# Fitting a minibinder to a bacterial heme NO-binding protein

A tryptophan, with the largest ring system of any amino acid, sits in the hydrophobic part of this binding site. The target is a bacterial heme NO-binding domain-containing protein, possibly just one domain of it, and its partner is a helical minibinder of 72 residues.

Target sequence: MKAIIVRAIADLVKEKFGRDKWEEILEKSGYPKGYYFLTSQDIDDGKVMGIIGSTCEVLNAPLDKVIDLFGIYWVSIFAPKFYTDLFKKFTSARDMLTKMNSIHTMIVQNTVNARPPAIEYNWQDKNTLIMTYKSERGLIDLFVALIKGVGVYFKENIEVSKVDERNVKVVFPQPQQQPGF

Starting binder: LTEDELDRFPNMTEEEAARLADQYVDEGGTASEFLRQVRRHARRLRGRPRRRARRKLRFIQRSEMEGFLELF

A model of the two together, with the target as the first chain:
């Protein structure tokens, strides 16, 4: 996989826990002090999993917490630095989440032989969406965290919950009317 | 980006160019700002230096897009 994933982990750890914690993770993972991952570098999936494991140990946090932190950080802070013009096209979490297939189409048009994951949408009511996630990696917990990150990016209090290993429920807040007091 | 970095870009390796791009973002820039500056400077070039600069730009942009698709 591309080491941009590891760069996002590094930035998350440095920002939330400090550079010293990231250096501990590097050392525990068998990398020299100050090792710099290039976003374009190919890295073995097993080495990425090893770095995630080291992150859990150094931060004294369970895997599900680390996945949640990572997914939120990726969408809300890290990815906007790399995909700035793309993020600017959307005005709300609803707008971005419902247009994910359009985002994939734009990216694929600029690459060769890319096959984006399919997302299916089923509205339960005006504010309740079931998203069906079909990815080769099949990590629904990360998808949940990524959707939470969209809410954080737009500063919206959306509710996100796993329905099963392929389905996520998203509840958008109703438009708030300002009471007199 | 400095003029020296921009002038050297056509002759950088893909790794050197990628490092420059990543460091630009680390220092508070965005990937879009990096690509825009390098693309603007490359328009002043002709022949092989221009083609080399454009090839490296496409490499960087493609690598970033592939990274996005790995999660989404």
């Amino acid at each position: 996989m591309k080491a941009i994933i590891v760069r996002a982990i590094a930035d998350l750890v440095k920002e939330k826990f400090g550079r010293d914690k990231w250096e501990e993770i590097l050392e525990k993972s068998g990398y020299p002090k100050g090792y710099y991952f290039l976003t374009s570098q190919d890295i073995d999936d097993g080495k990425v999993m090893g770095i995630i494991g080291s992150t859990c140990e150094v931060l004294n946090a369970p895997l599900d917490k680390v996945i949640d932190l990572f997914g939120i950080y990726w969408v809300s802070i890290f990815a906007p630095k790399f995909y700035t013009d793309l993020f600017k096209k959307f005005t709300s979490a609803r707008d971005m989440l419902t247009k994910m297939n359009s985002i994939h189409t734009m990216i694929v048009q600029n690459t060769v032989n890319a096959r984006p994951p399919a997302i299916e949408y089923n509205w339960q009511d005006k504010n309740t969406l079931i998203m069906t996630y079909k990815s080769e990696r099949g990590l629904i917990d990360l998808f949940v965290a990524l959707i939470k990150g969209v809410g954080v990016y737009f500063k919206e209090n959306i509710e996100v919950s796993k329905v099963d290993e392929r389905n996520v429920k998203v509840v958008f807040p109703q438009p708030q009317q300002q009471p007199g007091f | 980006l400095t003029e020296d970095e921009l002038d050297r870009f056509p002759n950088m390796t893909e790794e050197e160019a990628a490092r420059l791009a990543d460091q630009y973002v680390d220092e508070g820039g965005t990937a879009s700002e990096f690509l825009r500056q390098v693309r603007r400077h490359a328009r002043r070039l002709r022949g092989r230096p221009r083609r080399r600069a454009r090839r490296k730009l496409r490499f960087i942009q493609r690598s970033e897009m592939e990274g996005f698709l790995e999660l989404f």

All structures and binding changes here are computed by a model, not measured. Each variant is compared with the baseline, the best design up to that point, and substitutions are always in the binder.

## 1. Position 70

What does tryptophan in place of Glu70 do? This helix 4 glutamate touches target Met1 and Lys2, hydrogen-bonds to the Lys2 backbone and forms a salt bridge with target Arg137.

Result: Predicted binding is about the same, and the baseline stands. Tryptophan rests against Met1 and Arg137, and its backbone hydrogen-bonds to the latter, perhaps offsetting the lost polar contacts.

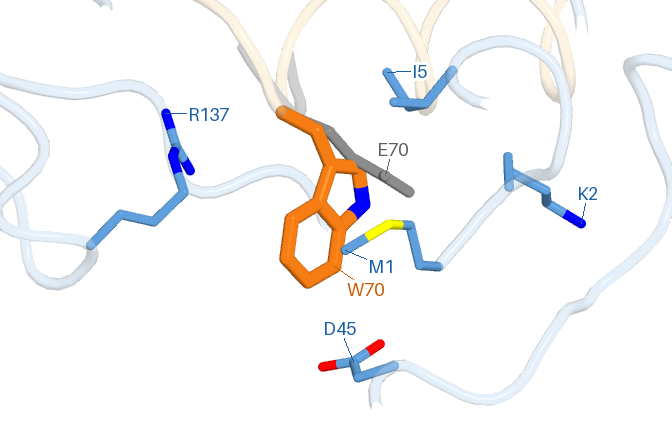
Tryptophan (orange) in place of Glu70 (gray), with target Met1, Lys2 and Arg137 (blue). Only one of the repeated predictions is pictured each time, with dashes for its possible hydrogen bonds; some don't hold up in repeat predictions, and the text doesn't count them.

## 2. Positions 32 and 72

What about aspartate in place of Ser32 and methionine in place of Phe72? Ser32, in helix 3, grazes target Thr84 and Asp85. Phe72, at the chain's end, contacts target Val75, Met100 and Leu146, with a backbone hydrogen bond to His104.

Result: The variant is predicted to bind more tightly and becomes the baseline. Asp32 hydrogen-bonds to the backbone of Thr84 and Asp85, which may outweigh repulsion from Asp85. Met72 keeps the Met100 and His104 contacts, while binder Glu70 loses its salt bridge. Neither substitution can claim the gain alone.

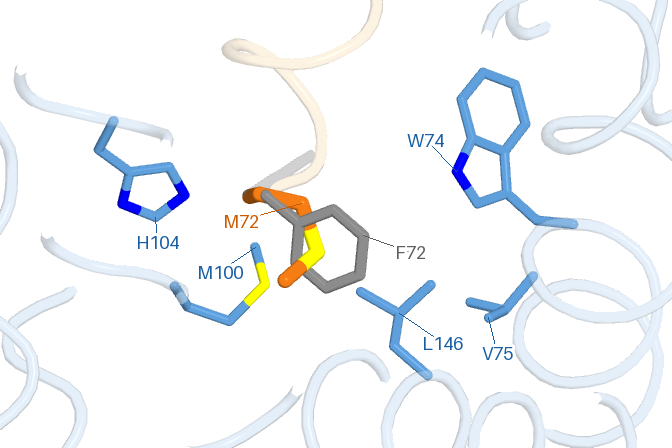
Methionine in place of Phe72, with target Val75, Met100, His104 and Leu146.

## 3. Positions 22, 63 and 66

How does the binder fare with glutamine in place of Asp22, phenylalanine in place of Ser63 and arginine in place of Glu66? Asp22, in helix 2, forms a salt bridge with target Arg7, touches Tyr36 and hydrogen-bonds to Thr39's side chain and backbone. In helix 4, Ser63 meets target Ser40 and Glu66 pairs with target Lys2.

Result: It is predicted to bind much more weakly, with no reliable placement on the target. Removing the acidic partners of Arg7 and Lys2 could be responsible, as could crowding near Ser40.

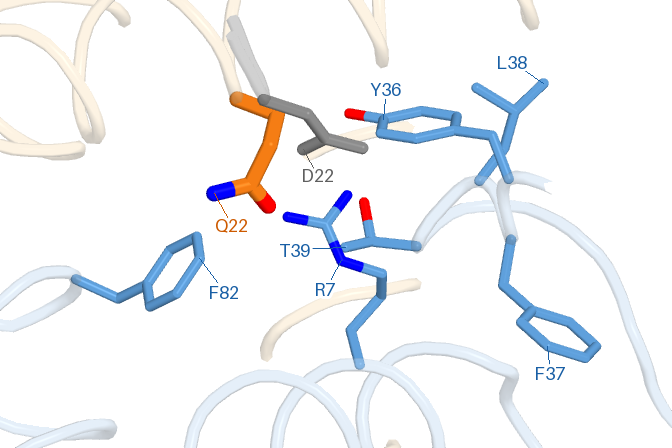
Glutamine in place of Asp22, with target Arg7, Tyr36 and Thr39.

## 4. Position 21

What happens with tyrosine in place of Ala21, a helix 2 residue with no lasting target contact?

Result: This variant is predicted to bind far more weakly. Its bound arrangement is uncertain, so contacts cannot explain the drop.

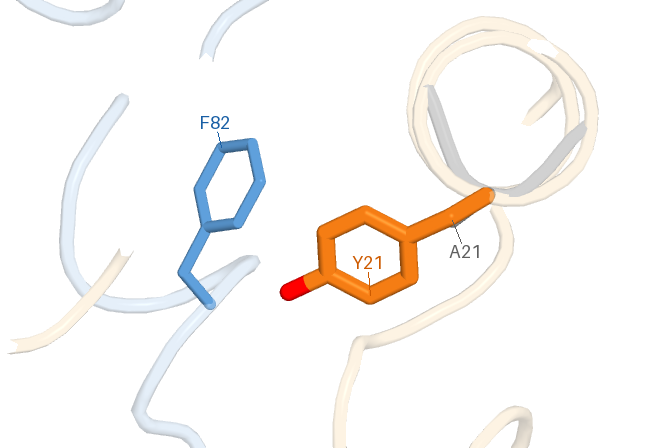
Tyrosine in place of Ala21, with target Phe82.

## 5. Positions 22, 59 and 65

What comes of methionine in place of Asp22, threonine in place of Phe59 and phenylalanine in place of Met65? Asp22 holds target Arg7 and Thr39. In helix 4, Phe59 lies against target Ser40, and Met65 against target Tyr83 and Ile107.

Result: Predicted binding weakens sharply, and no dependable complex emerges. Methionine cannot reproduce aspartate's polar bonds, a plausible cause, though the other substitutions may contribute.

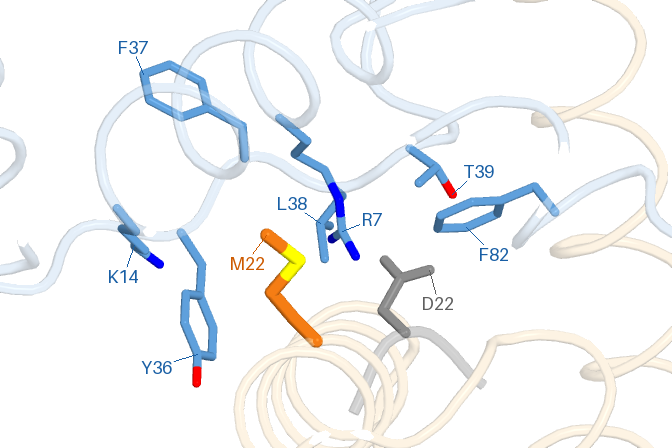
Methionine in place of Asp22, with target Arg7, Tyr36 and Thr39.

## 6. Position 32

Does asparagine in place of Asp32 matter? The aspartate hydrogen-bonds to the backbone of target Thr84 and Asp85, close to the latter's negative charge.

Result: The binder is predicted to bind more weakly. Asparagine touches Thr84 and hydrogen-bonds to Asp85, but the bonds to the target backbone disappear. They seem worth more than relief from charge repulsion.

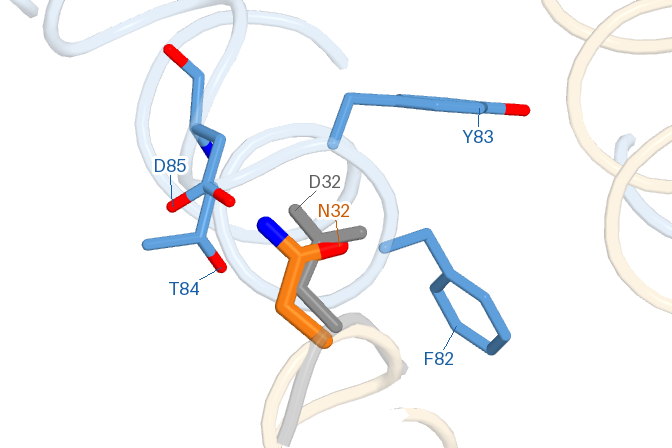
Asparagine in place of Asp32, with target Thr84 and Asp85.

## 7. Position 22

What does glutamate in place of Asp22 change? It keeps the charge but adds a carbon to the side chain that meets target Arg7, Tyr36 and Thr39.

Result: Much weaker binding is predicted, with no trustworthy docking arrangement. Charge alone appears insufficient; bonding to both Arg7 and Thr39 probably depends on aspartate's shorter reach.

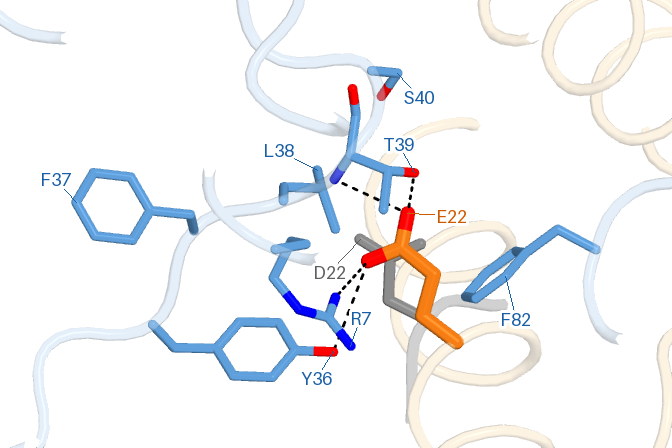
Glutamate in place of Asp22, with target Arg7, Tyr36 and Thr39.

## 8. Position 64

How about arginine in place of Glu64? This helix 4 glutamate leans on target Phe82, and its backbone hydrogen-bonds to target Tyr83.

Result: The variant is predicted to bind much more tightly and is the new baseline. Arginine keeps those contacts, reaches target Ile4 and hydrogen-bonds to target Thr39, although binder Glu15 leaves target Leu38. Its length may help, as may a positive charge in a region that already holds binder Asp22.

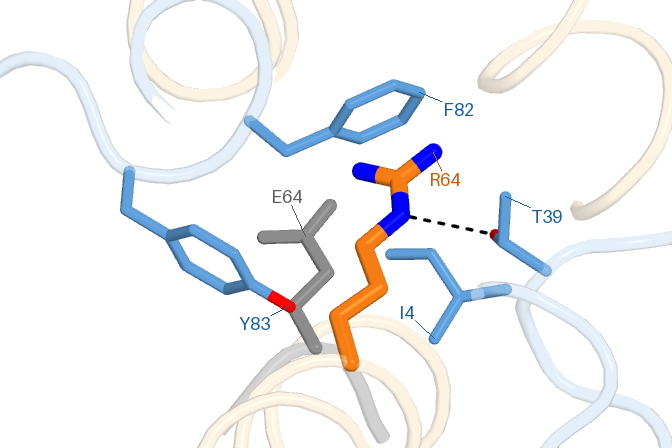
Arginine in place of Glu64, with target Ile4, Thr39, Phe82 and Tyr83.

## 9. Positions 60, 63 and 68

What follows from leucine in place of Ile60, alanine in place of Ser63 and tyrosine in place of Phe68, all in helix 4? Ile60 has no consistent target contact, Ser63 touches target Ser40, and Phe68 nestles among target Tyr83, Leu86, Ile103 and Ile107.

Result: Predicted binding tightens, and all three are carried forward. Each keeps its predecessor's target neighbours, if any, and Tyr68's backbone hydrogen-bonds to Tyr83. Binder Arg64 trades its Ile4, Thr39 and Phe82 contacts for a hydrogen bond to the Phe82 backbone, while binder Glu15 and Asp22 regain target Leu38 and Arg7, respectively. The gain may reflect this wider settling.

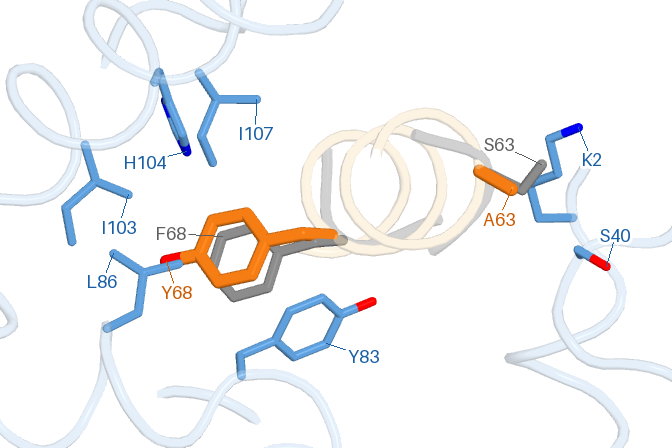
Tyrosine in place of Phe68 and alanine in place of Ser63, with target Ser40, Tyr83, Leu86 and Ile107.

## 10. Positions 22, 70 and 71

What is the effect of arginine in place of Asp22 and asparagine in place of both Glu70 and Leu71? Asp22 pairs with target Arg7, Glu70 meets target Met1 and Lys2, and Leu71 sits against target Ile5, Phe70 and Trp74.

Result: The design is predicted to bind far more weakly and cannot be placed with confidence. Arginine may repel Arg7, and a polar amide probably suits the hydrophobic patch poorly.

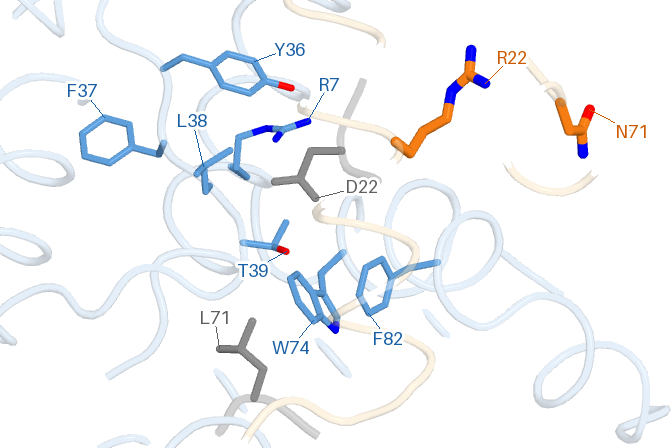
Arginine in place of Asp22 and asparagine in place of Leu71, with target Arg7, Thr39 and Trp74.

## 11. Positions 68, 69 and 71

How does helix 4 respond to phenylalanine in place of both Tyr68 and Leu69, plus glutamine in place of Leu71? Tyr68 lies by target Tyr83 and Leu86, Leu69 touches target His104 and Ile107, and Leu71 occupies the patch around target Trp74.

Result: A large loss of binding is predicted. Phe68 keeps tyrosine's contacts, while Phe69 exchanges Ile107 for target Ala114 and Pro116. Gln71 loses target Phe70, and binder Met72 loses target Val75. Burying polar glutamine is a likely cost, but it is not tested alone.

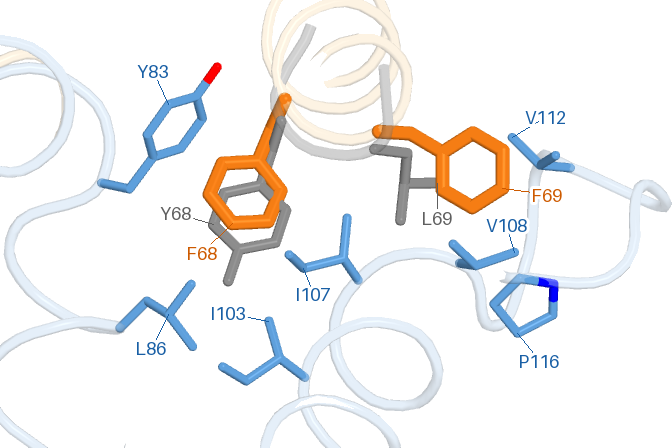
Phenylalanine in place of Tyr68 and Leu69, with target Tyr83, Ile107 and Pro116.

## 12. Position 72

What does isoleucine in place of Met72 bring? Methionine now touches target Val75, with a backbone hydrogen bond to target His104.

Result: This variant is predicted to bind more weakly. Isoleucine contacts target His104 and Pro117, and its backbone bonds to target Tyr133 instead. Binder Tyr68 loses target Leu86 and Ile103, suggesting that the branched side chain shifts the end of the helix.

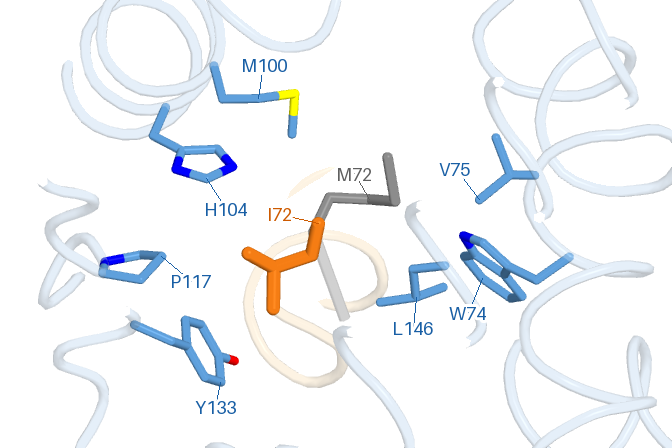
Isoleucine in place of Met72, with target Val75, His104, Pro117 and Tyr133.

## 13. Position 61

Does asparagine in place of Gln61 make a difference? This helix 4 glutamine only brushes target Thr111.

Result: The binder is predicted to bind more tightly, so Asn61 joins the baseline. It too just skims Thr111, leaving the gain unexplained by contacts.

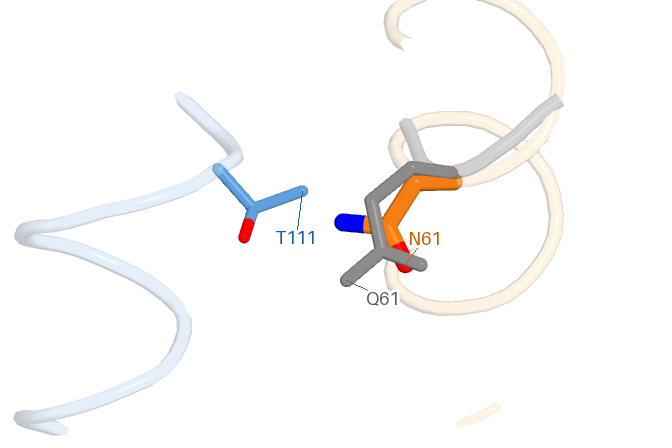
Asparagine in place of Gln61, with target Thr111.

## 14. Positions 21, 59 and 71

What about tyrosine in place of both Ala21 and Phe59, with valine in place of Leu71? Ala21 has no steady target partner, Phe59 touches target Ser40, and Leu71 meets target Ile5, Phe70 and Trp74.

Result: Tighter binding is predicted, and the baseline takes all three. Tyr21 rests on target Phe82, Tyr59 hydrogen-bonds to the Ser40 backbone, and Val71 adds target Leu146 to leucine's contacts. Any of these might help. Tyr21 alone fares badly in variant 4, so its effect apparently depends on the surrounding sequence.

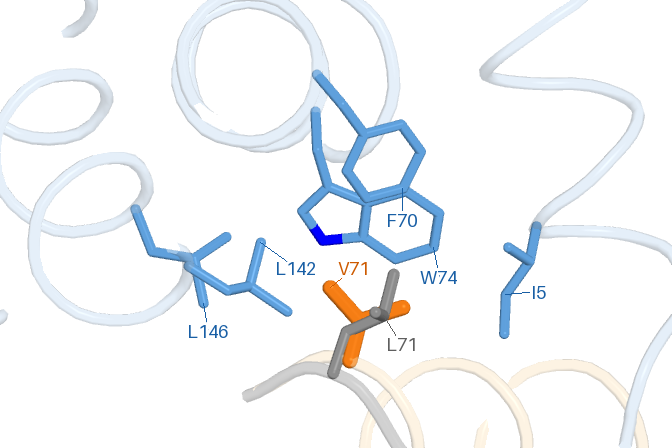
Valine in place of Leu71, with target Ile5, Phe70, Trp74 and Leu146.

## 15. Positions 21, 59 and 67

What happens with leucine in place of Tyr21, histidine in place of Tyr59 and phenylalanine in place of Gly67? The tyrosines engage target Phe82 and Ser40, while Gly67, in helix 4, lightly contacts target Lys2, Ile4, Trp74 and Tyr83.

Result: The variant is predicted to bind much more weakly. Leu21 and His59 make no lasting target contact. Phe67 reaches Ile4, but binder Ala63 and Glu66 lose their packing against Lys2, so the ring may be wedging the helix away.

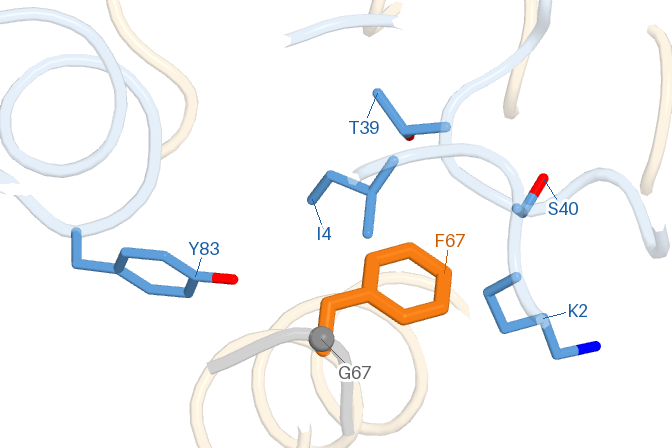
Phenylalanine in place of Gly67, with target Lys2, Ile4 and Tyr83.

## 16. Positions 32 and 68

How do phenylalanine in place of Asp32 and isoleucine in place of Tyr68 fare? Asp32 bonds to the target backbone at Thr84 and Asp85, and Tyr68 spans target Tyr83, Leu86, Ile103 and Ile107.

Result: Predicted binding is weaker, and the baseline stays. Phe32 touches Asp85 without the hydrogen bonds, and Ile68 misses Leu86 and Ile103. Either loss could matter. The salt bridge to Asp85 also passes from binder Arg36 to binder Arg64.

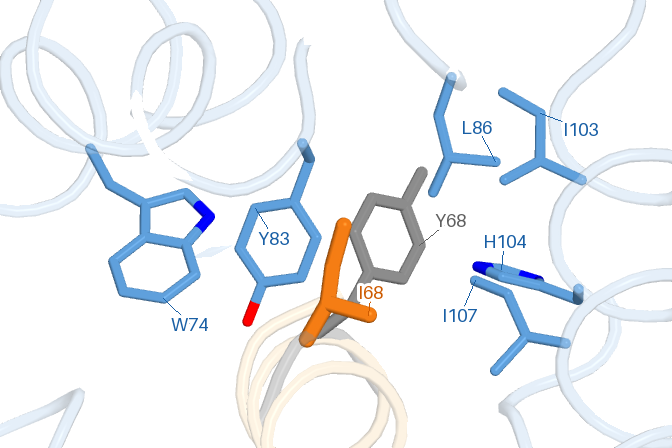
Isoleucine in place of Tyr68, with target Tyr83, Leu86, Ile103 and Ile107.

## What this target wants

The best design is variant 14, which has a confidently modelled interface and is predicted to bind much more tightly than the start. It combines the substitutions of variants 2, 8, 9, 13 and 14.

Final binder: LTEDELDRFPNMTEEEAARLYDQYVDEGGTADEFLRQVRRHARRLRGRPRRRARRKLRYLNRARMEGYLEVM

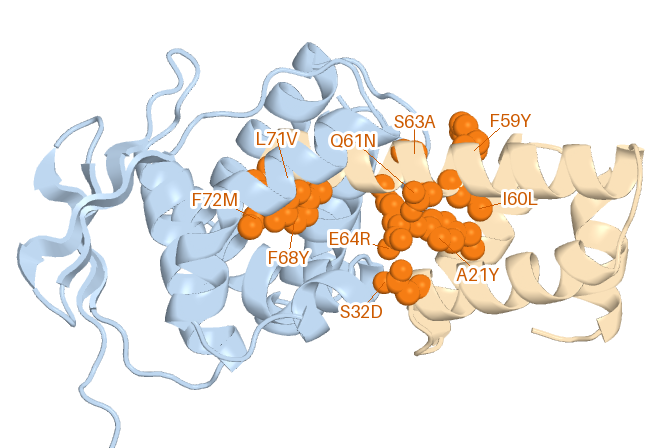
The final complex, with the target pale blue, the binder pale orange and side chains that differ from the start as orange spheres.

On the binder's polar side, the predictions favor aspartate at 22 for target Arg7 and Thr39, and aspartate at 32 for the target backbone at Thr84 and Asp85. They strongly prefer arginine to glutamate at 64 and, for unclear reasons, favor asparagine at 61.

For the hydrophobic surface, they favor an aromatic ring at 68, leucine or valine at 71 against target Trp74, and methionine over isoleucine at 72. Tyrosines at 21 and 59 fit the final design, though the evidence there, as at 68 and 71, comes from combined substitutions.

The predictions argue against replacing Asp22, even with glutamate, and against giving up Asp32's hydrogen bonds. Less directly, they disfavor a polar side chain at 71 and a bulky one at 67.